Student: How does a nanobody grip a surface where oily helical side chains lie among charged groups and exposed loop backbone? The target is the transposase zinc-ribbon domain-containing protein from Reyranella soli.

Target sequence: MEQELNRRTREALAMFADEVSAHRYLERVLWPDGVRCPRCRSGSRVRKLNGASTRAGTYKCYGCRKMFSLLHGTVMSSSHVPAHKWLQAIYLTDGGTRPMRPYHLHRILDVSFKTASSMMRRICEE

Starting nanobody: QVQLQESGGGLVQPGGSLRLSCAASGSTSSILRMGWYRQAPGKQRELVAAIFSFGSTNYADSVKGRFTISRDNAKNTVYLQMNSLKPEDTAVYYCTARSLSGSGLYWGQGTQVTVSS

Backbone model:
């Protein structure tokens, strides 16, 4: 059993345990000075949408009257895989001393082999 | 896009120290991980150290206890402090960065580290 992979798996699962923690992390990284509209750059007229019919990580700019996603422009955009699993995948695929394999990744993330392979291709796309 | 500029390589005696620096510029807000790979002549490229924006680090077993990776977020710069250098540490050292955007791993041009008497 690979001890580095086991340690990094525990770290990934703890750091990105759920969608709330994943979105909080992404907001901190992508918007360290607070959320800003990608179109008009307004910070003061942007509101996070929390309604039951609204996808998590959705914001509205009341200056531009348009919605935008926290995940827009990231490797996670247009994916049905939750963001926390994407962050786990990125962490595990990158920065290890050995290459990640789709067989291991799909079991760790609890996604199909096809999904894990697709995610790895997007993460490793050059 | 992200551009990476390494500095700090050179010739050093066994047991000596060097500090490598890598400054990131361009679209740096979405960088998840920075790190260092190295490649010695005739060998495969290997990870030396990685640091994630949330603070987690990883090191190759061959450098644990001797090398320290650190990050200055204000300068978008990562450092590799290399102590107790050995001839087997001789290699080209490459700075790398992983972006949350759809791009792959970004690479610097490399800086030579030579450990020899």
């Amino acid at each position: 059993m690979e001890q580095e992979l086991n340690r990094r798996t525990r770290e990934a699962l703890a750091m990105f345990a759920d969608e709330v923690s994943a979105h909080r992390y992404l907001e901190r990284v992508l918007w360290p000075d607070g959320v800003r509209c990608p179109r008009c750059r307004s910070g003061s007229r942007v509101r996070k949408l929390n309604g039951a019919s609204t996808r998590a990580g959705t914001y509205k700019c009341y200056g531009c009257r348009k919605m935008f996603s926290l995940l827009h422009g990231t490797v996670m955009s247009s994916s049905h895989v939750p963001a926390h699993k994407w962050l786990q995948a990125i962490y595990l695929t990158d920065g290890g001393t050995r290459p990640m394999r789709p067989y291991h990744l799909h079991r760790i993330l609890d996604v199909s082999f096809k999904t894990a392979s697709s995610m790895m291709r997007r993460i490793c796309e050059e | 896009q992200v551009q990476l500029q390494e500095s700090g390589g050179g010739l050093v005696q066994p047991g000596g120290s060097l500090r490598l620096s890598c400054a990131a510029s361009g679209s740096t807000s979405s960088i998840l991980r920075m790190g260092w790979y190295r490649q010695a002549p005739g060998k495969q490229r290997e990870l030396v150290a990685a640091i994630f924006s949330f603070g987690s680090t990883n090191y190759a077993d061959s450098v644990k206890g001797r090398f320290t990776i650190s990050r200055d977020n204000a300068k978008n710069t990562v450092y590799l402090q290399m102590n107790s250098l050995k001839p087997e540490d001789t290699a080209v050292y490459y700075c790398t960065a992983r972006s949350l955007s759809g791009s792959g791993l970004y690479w610097g041009q490399g800086t030579q580290v030579t450990v020899s008497s």

Tutor: It has to cover the greasy patches while giving partners to the polar groups it buries. All structures and binding effects here are computed predictions, not measurements. Numbering runs sequentially along each chain rather than by an antibody scheme, and each variant is built on and compared with the incumbent, the best design so far.

Student: Take serine 30 to tyrosine, leucine 32 to valine and leucine 100 to phenylalanine. Ser30 grazes target Leu30, Leu32 rests on target Tyr25 and Ile90, and Leu100 shares a backbone hydrogen bond with target Val75.

Tutor: The modelled interaction is about level, so the incumbent stays. Both new rings lie against target Leu30 and Thr74, and the backbone bond survives, but Val32 hardly reaches its neighbours. Added and lost packing may cancel.

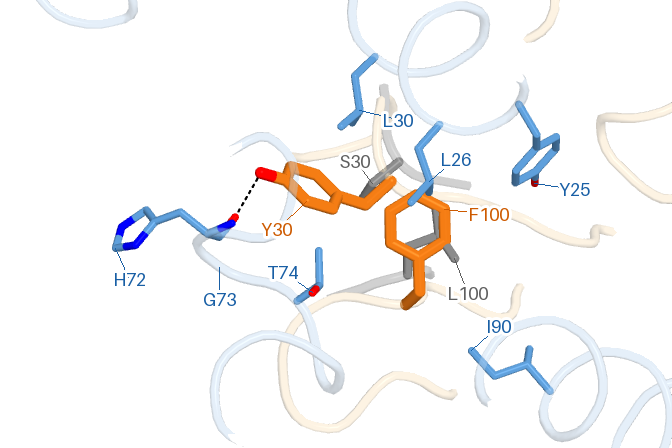
Leucine 100 to phenylalanine and serine 30 to tyrosine near target Leu30 and Thr74, with old side chains gray, new ones orange and target residues blue. In every panel, a dashed line is a polar contact in that particular model; the discussion ignores those that don't recur across predictions.

Student: And asparagine 58 to threonine, in CDR2? Asn58 hydrogen-bonds to target Glu4, Arg7 and the Gly95 backbone.

Tutor: That is a predicted loss. Thr58 merely leans on Gly95. An amide can donate and accept hydrogen bonds together, and the shorter threonine probably cannot reach the same partners.

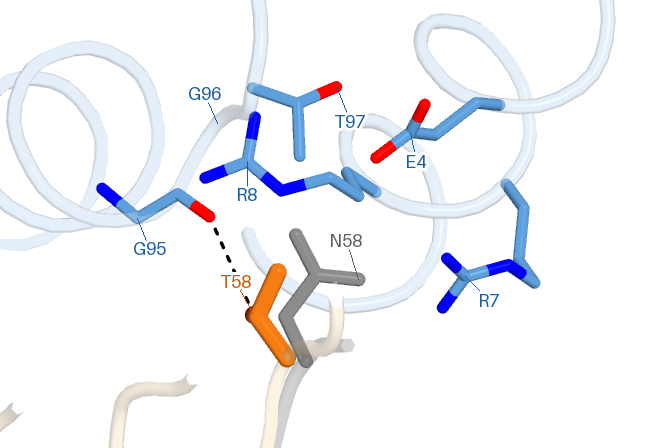
Asparagine 58 to threonine near target Glu4, Arg7 and Gly95.

Student: What about serine 101 to threonine, in CDR3? Ser101 just brushes target Gly73.

Tutor: It outperforms in silico and becomes the incumbent. Thr101 lightly touches target Leu30, Gly73 and Thr74, while some CDR1 packing is lost. Those contacts don't explain the gain, though a branched side chain might steady the loop.

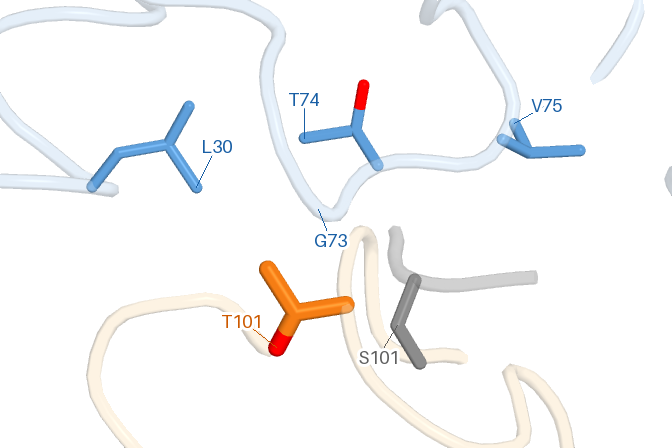
Serine 101 to threonine near target Leu30, Gly73 and Thr74.

Student: Consider serine 29 to proline, serine 30 to asparagine and threonine 101 to serine. Ser29 bonds to the target's Val29 backbone and sits against its Pro32; the other two touch only lightly.

Tutor: The modelled interaction gets weaker. Asn30 meets target Leu30, but Pro29 cannot donate a hydrogen bond, and binder Ser56 loses its bonds to target Glu11 and Tyr91. Undoing the threonine may contribute too.

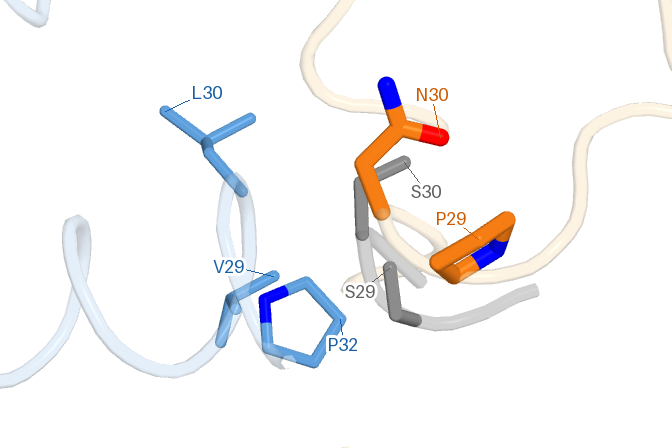
Serine 30 to asparagine and serine 29 to proline near target Val29, Leu30 and Pro32.

Student: How do phenylalanine 52 to asparagine, phenylalanine 54 to tyrosine and serine 103 to isoleucine fare? Both rings contact target Tyr91, Phe54 also covers target Met15 and Phe16, and Ser103 skims target Glu126.

Tutor: They bring a large predicted loss, with no reliable placement of the nanobody from which to read contacts. Making two oily contacts more polar is a plausible cause, but no change is isolated.

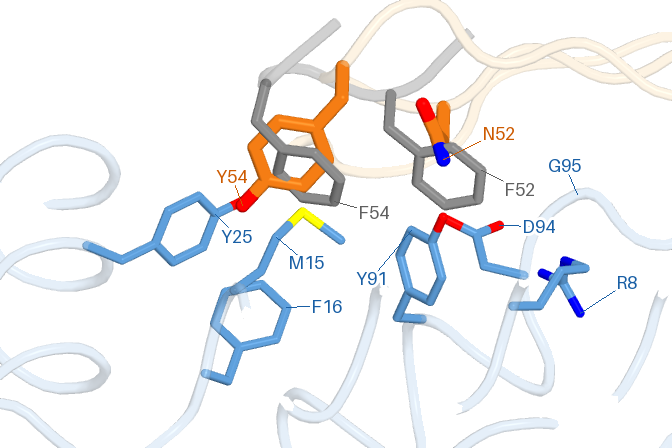
Phenylalanine 54 to tyrosine and phenylalanine 52 to asparagine, with target Met15, Phe16 and Tyr91.

Student: What does leucine 32 to asparagine do? In this incumbent, Leu32 rests against target Ile90.

Tutor: The variant underperforms in silico. Asn32 only grazes target Tyr25 and Ile90, and binder Ser29 loses its hydrogen bond. Here the amide seems to give up an oily contact without finding a polar partner.

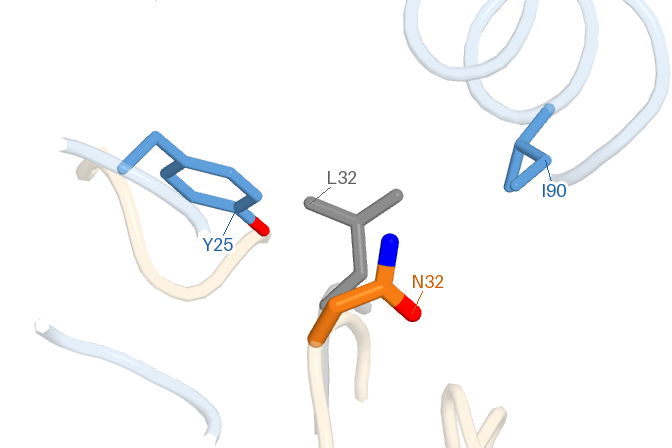
Leucine 32 to asparagine near target Tyr25 and Ile90.

Student: Take serine 30 to glycine, serine 56 to alanine and glycine 102 to arginine. Ser56 hydrogen-bonds to target Glu11 and Tyr91, while Ser30 brushes target Val29 and Leu30, and Gly102 target Gly73.

Tutor: The modelled interaction gets stronger, and all three enter the incumbent. Gly30 makes a backbone-to-backbone bond with target Val29 as binder Ser29 releases its own. Ala56 settles against Tyr91, and Arg102 only skims target Val75 and Ile123. Glycine's flexibility may help the backbones meet, but the credit cannot be divided.

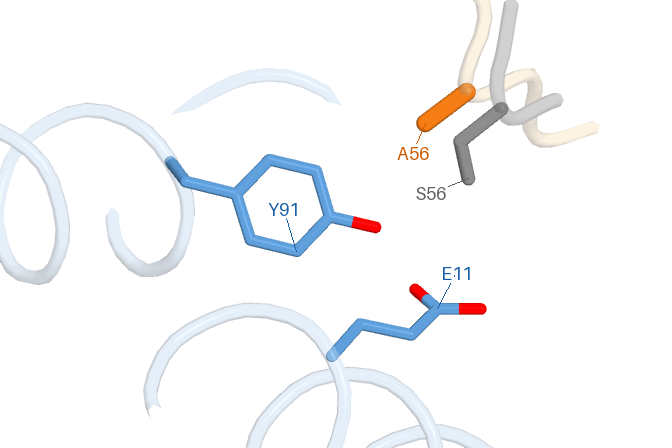
Serine 56 to alanine near target Glu11 and Tyr91.

Student: And glycine 104 to proline? Gly104 has a backbone hydrogen bond with target Ile123.

Tutor: There is no clear predicted change, so glycine stays. Pro104 gives up that bond and lies against target Glu126, which may compensate.

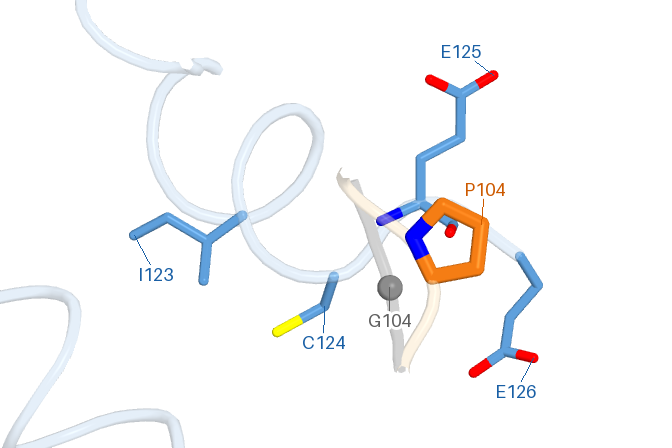
Glycine 104 to proline near target Ile123 and Glu126.

Student: What of leucine 32 to isoleucine? Leu32 now contacts both target Tyr25 and Ile90.

Tutor: It ties with the incumbent in silico and is not kept. Ile32 touches the same pair, so similar size and greasiness apparently do the same job.

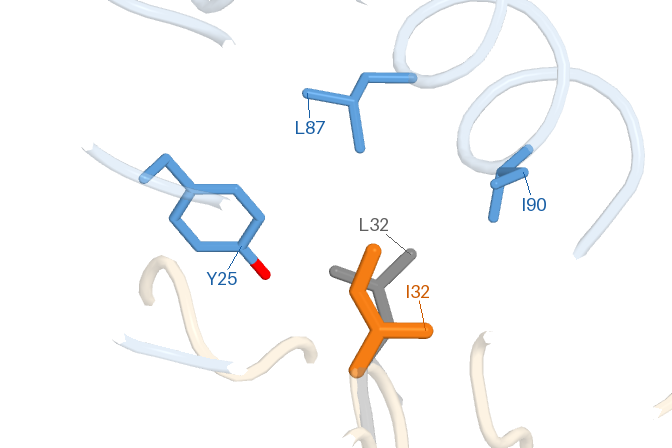
Leucine 32 to isoleucine near target Tyr25 and Ile90.

Student: Suppose serine 53 to asparagine, where Ser53 hydrogen-bonds to target Tyr25?

Tutor: The modelled interaction holds steady, and serine remains. Asn53 also bonds to Tyr25, suggesting that either small polar group serves.

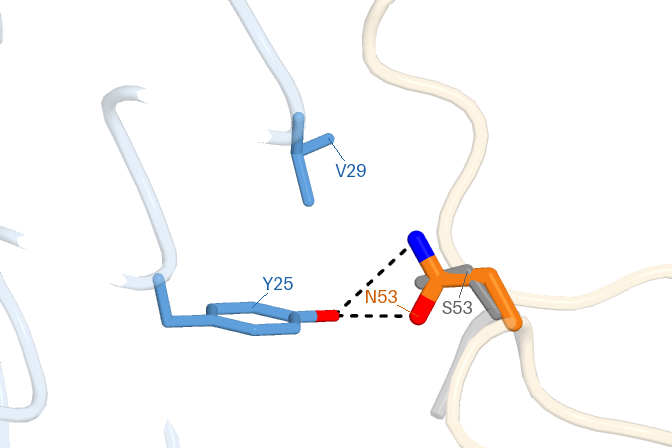
Serine 53 to asparagine near target Tyr25 and Val29.

Student: How about asparagine 58 to glycine? Asn58 still links target Glu4, Arg7 and Gly95.

Tutor: A predicted loss follows. Gly58 makes no lasting contact, and the binder's framework Leu47 leaves target Gly96 and Thr97. Binder Asp61 and Lys64 also end up near like charges, target Glu4 and Arg7. The amide may hold this whole edge in position.

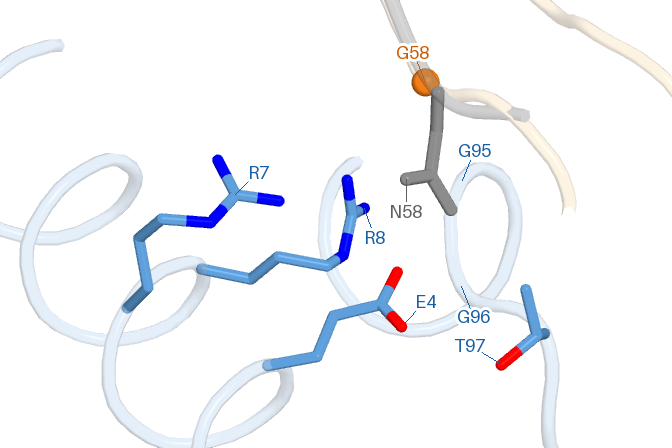
Asparagine 58 to glycine near target Glu4, Arg7 and Gly95.

Student: And glycine 104 to tryptophan, at that backbone bond with target Ile123?

Tutor: It underperforms in silico. Trp104 lies on target Thr74 and Val75 instead, and binder Asn58 loses target Arg7. Since proline drops the same backbone bond at no evident cost, the ring's bulk is the likelier problem.

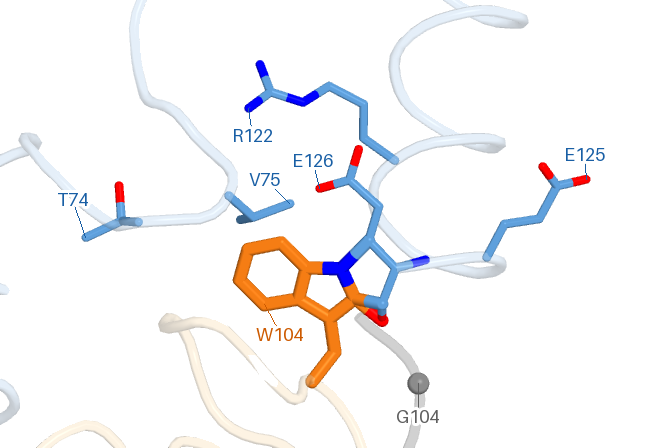
Glycine 104 to tryptophan near target Thr74 and Val75, with the old binder laid onto the new pose.

Student: What happens with asparagine 58 to lysine, at the position bonded to target Glu4, Arg7 and Gly95?

Tutor: The modelled interaction weakens. Lys58 rests on target Tyr91 and bonds to the backbone there and at Asp94, but it abandons the original partners and brings its positive charge near target Arg8. The new bonds apparently do not repay that.

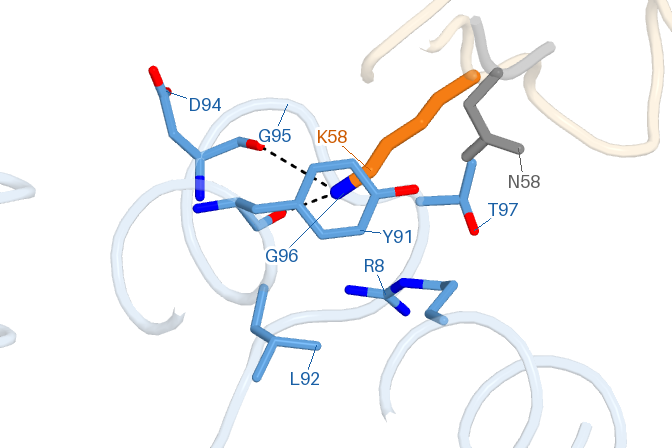
Asparagine 58 to lysine near target Arg8, Tyr91 and Asp94.

Student: Consider leucine 32 to valine, serine 53 to asparagine and arginine 98 to glycine. Leu32 and Ser53 both meet target Tyr25. Arg98 forms a salt bridge with target Asp94, lies along Ile123 and bonds to its backbone.

Tutor: Together they give a predicted loss. Asn53 keeps its bond, Val32 makes only slight contact, and Gly98 holds nothing steadily. Asn53 is neutral alone, so the missing arginine is my main suspect, though valine may share the blame.

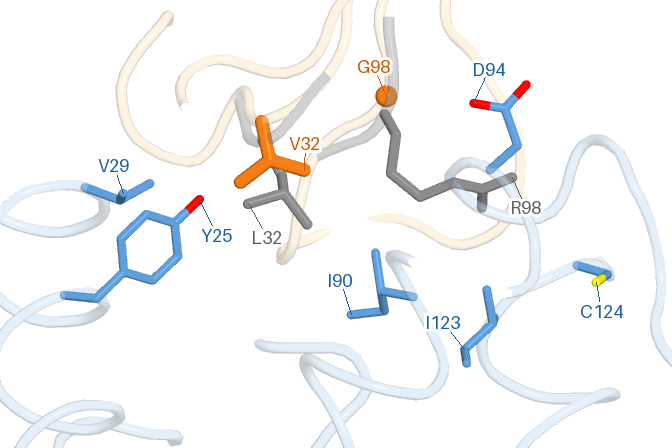
Arginine 98 to glycine and leucine 32 to valine near target Tyr25, Asp94 and Ile123.

Student: What about glycine 30 to arginine, phenylalanine 54 to methionine and arginine 98 to threonine? Gly30 bonds to target Val29, Phe54 covers target Met15, Phe16, Tyr25 and Tyr91, and Arg98 holds target Asp94 and Ile123.

Tutor: The modelled interaction gets much weaker, and the pose shifts. Arg30 bonds to the target backbone at His72 and Gly73, Met54 lies on target Tyr25 and Arg28, and Thr98 scarcely reaches target Ile90. Disturbing several anchors at once probably lets the nanobody slide.

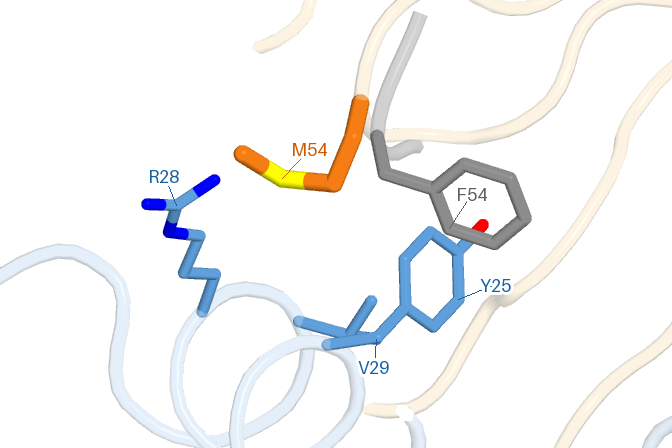
Phenylalanine 54 to methionine near target Tyr25 and Arg28, with the old binder laid onto the new pose.

Student: And serine 29 to tyrosine? Ser29 sits against target Pro32.

Tutor: Neither a gain nor a loss is predicted, so serine stays. Tyr29 only brushes target Val29 and Leu30; the ring seems to find little to cover.

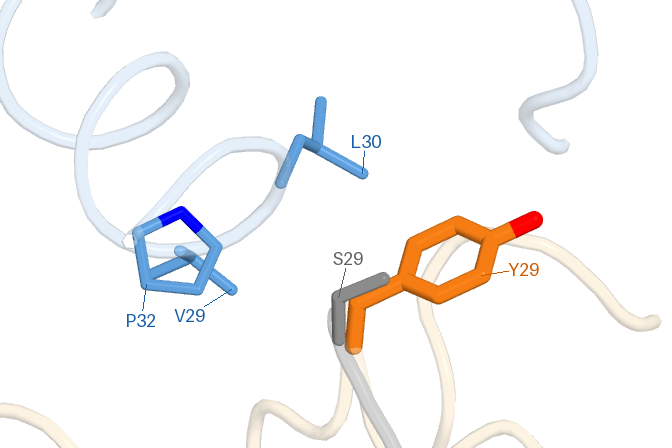
Serine 29 to tyrosine near target Val29, Leu30 and Pro32.

Student: How does leucine 32 to asparagine fare on the present incumbent, where Leu32 contacts target Tyr25 and Ile90?

Tutor: This time it outperforms in silico and is carried forward. Asn32 hydrogen-bonds to Tyr25, binder Ser53 switches from bonding to that residue to resting against it, and binder Leu100 reaches Ile90. The earlier attempt lacks Gly30, Ala56 and Arg102, which may together position the amide to find its partner.

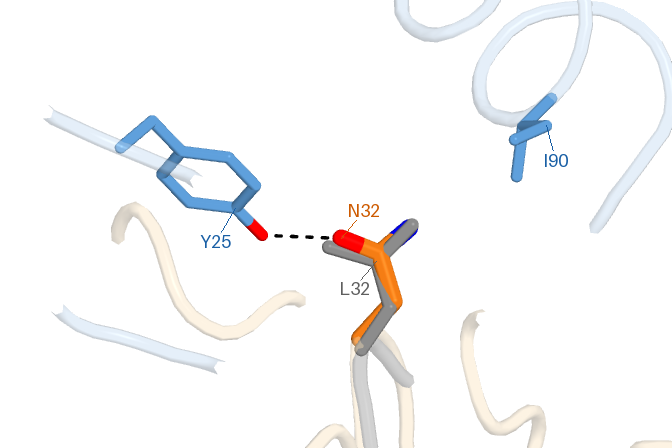
Leucine 32 to asparagine near target Tyr25 and Ile90.

Student: Take asparagine 58 to glutamate, tyrosine 59 to leucine and arginine 98 to histidine. Asn58 bonds to target Arg7 and Gly95, Tyr59 grazes target Thr97, and Arg98 holds target Asp94 and Ile123.

Tutor: The predicted loss is large. Glu58 forms a salt bridge with target Arg8 but sits near the negative Glu4 and Glu11, and Leu59 has no stable contact. His98 hydrogen-bonds to Asp94, yet the salt bridges to it from both position 98 and binder Arg33 vanish. Repulsion and lost charge pairing probably combine.

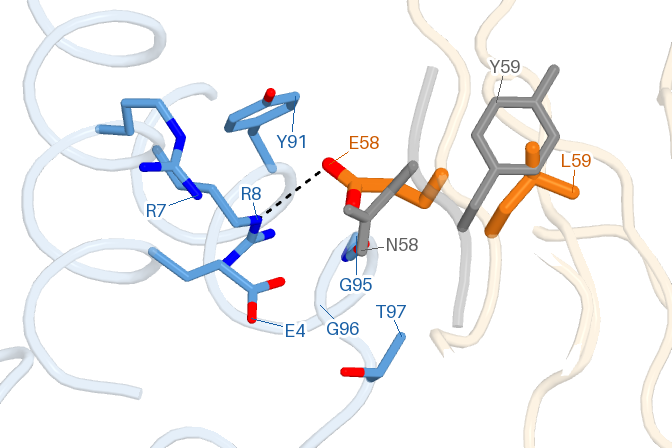
Asparagine 58 to glutamate and tyrosine 59 to leucine near target Glu4, Arg7, Arg8 and Thr97.

Student: Which design comes out best, and what does this target want?

Tutor: The one carrying Gly30, Asn32, Ala56, Thr101 and Arg102. It far outperforms the start in silico, with a confidently predicted interface.

Final nanobody: QVQLQESGGGLVQPGGSLRLSCAASGSTSGINRMGWYRQAPGKQRELVAAIFSFGATNYADSVKGRFTISRDNAKNTVYLQMNSLKPEDTAVYYCTARSLTRSGLYWGQGTQVTVSS

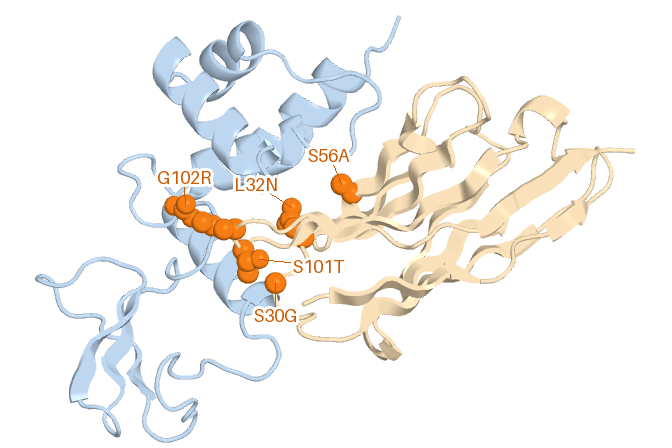
The whole final complex, with the target pale blue, the binder pale orange and side chains that differ from the start as orange spheres.

Tutor: The predictions favor a neutral amide at binder position 58, where the target mixes positive and negative charges with exposed backbone. They favor Arg33 and Arg98 paired with target Asp94, and Phe52 and Phe54 on the oily patch around target Tyr91, although those residues are never changed singly. Framework Leu47 covers the target loop from Gly95 to Thr97, and Leu100 pairs backbones with target Val75.

Around this core, they favor threonine at binder 101 and, as a set, Gly30, Ala56 and Arg102, though Arg102 ends up near the like charge of target Arg122. Asparagine suits binder 32 when it can hydrogen-bond to target Tyr25; otherwise leucine appears safer. Binder positions 29 and 53 allow some latitude. The changes to avoid are shortening or charging position 58, putting a bulky ring at 104, and combinations that remove Arg98 or the CDR2 phenylalanines.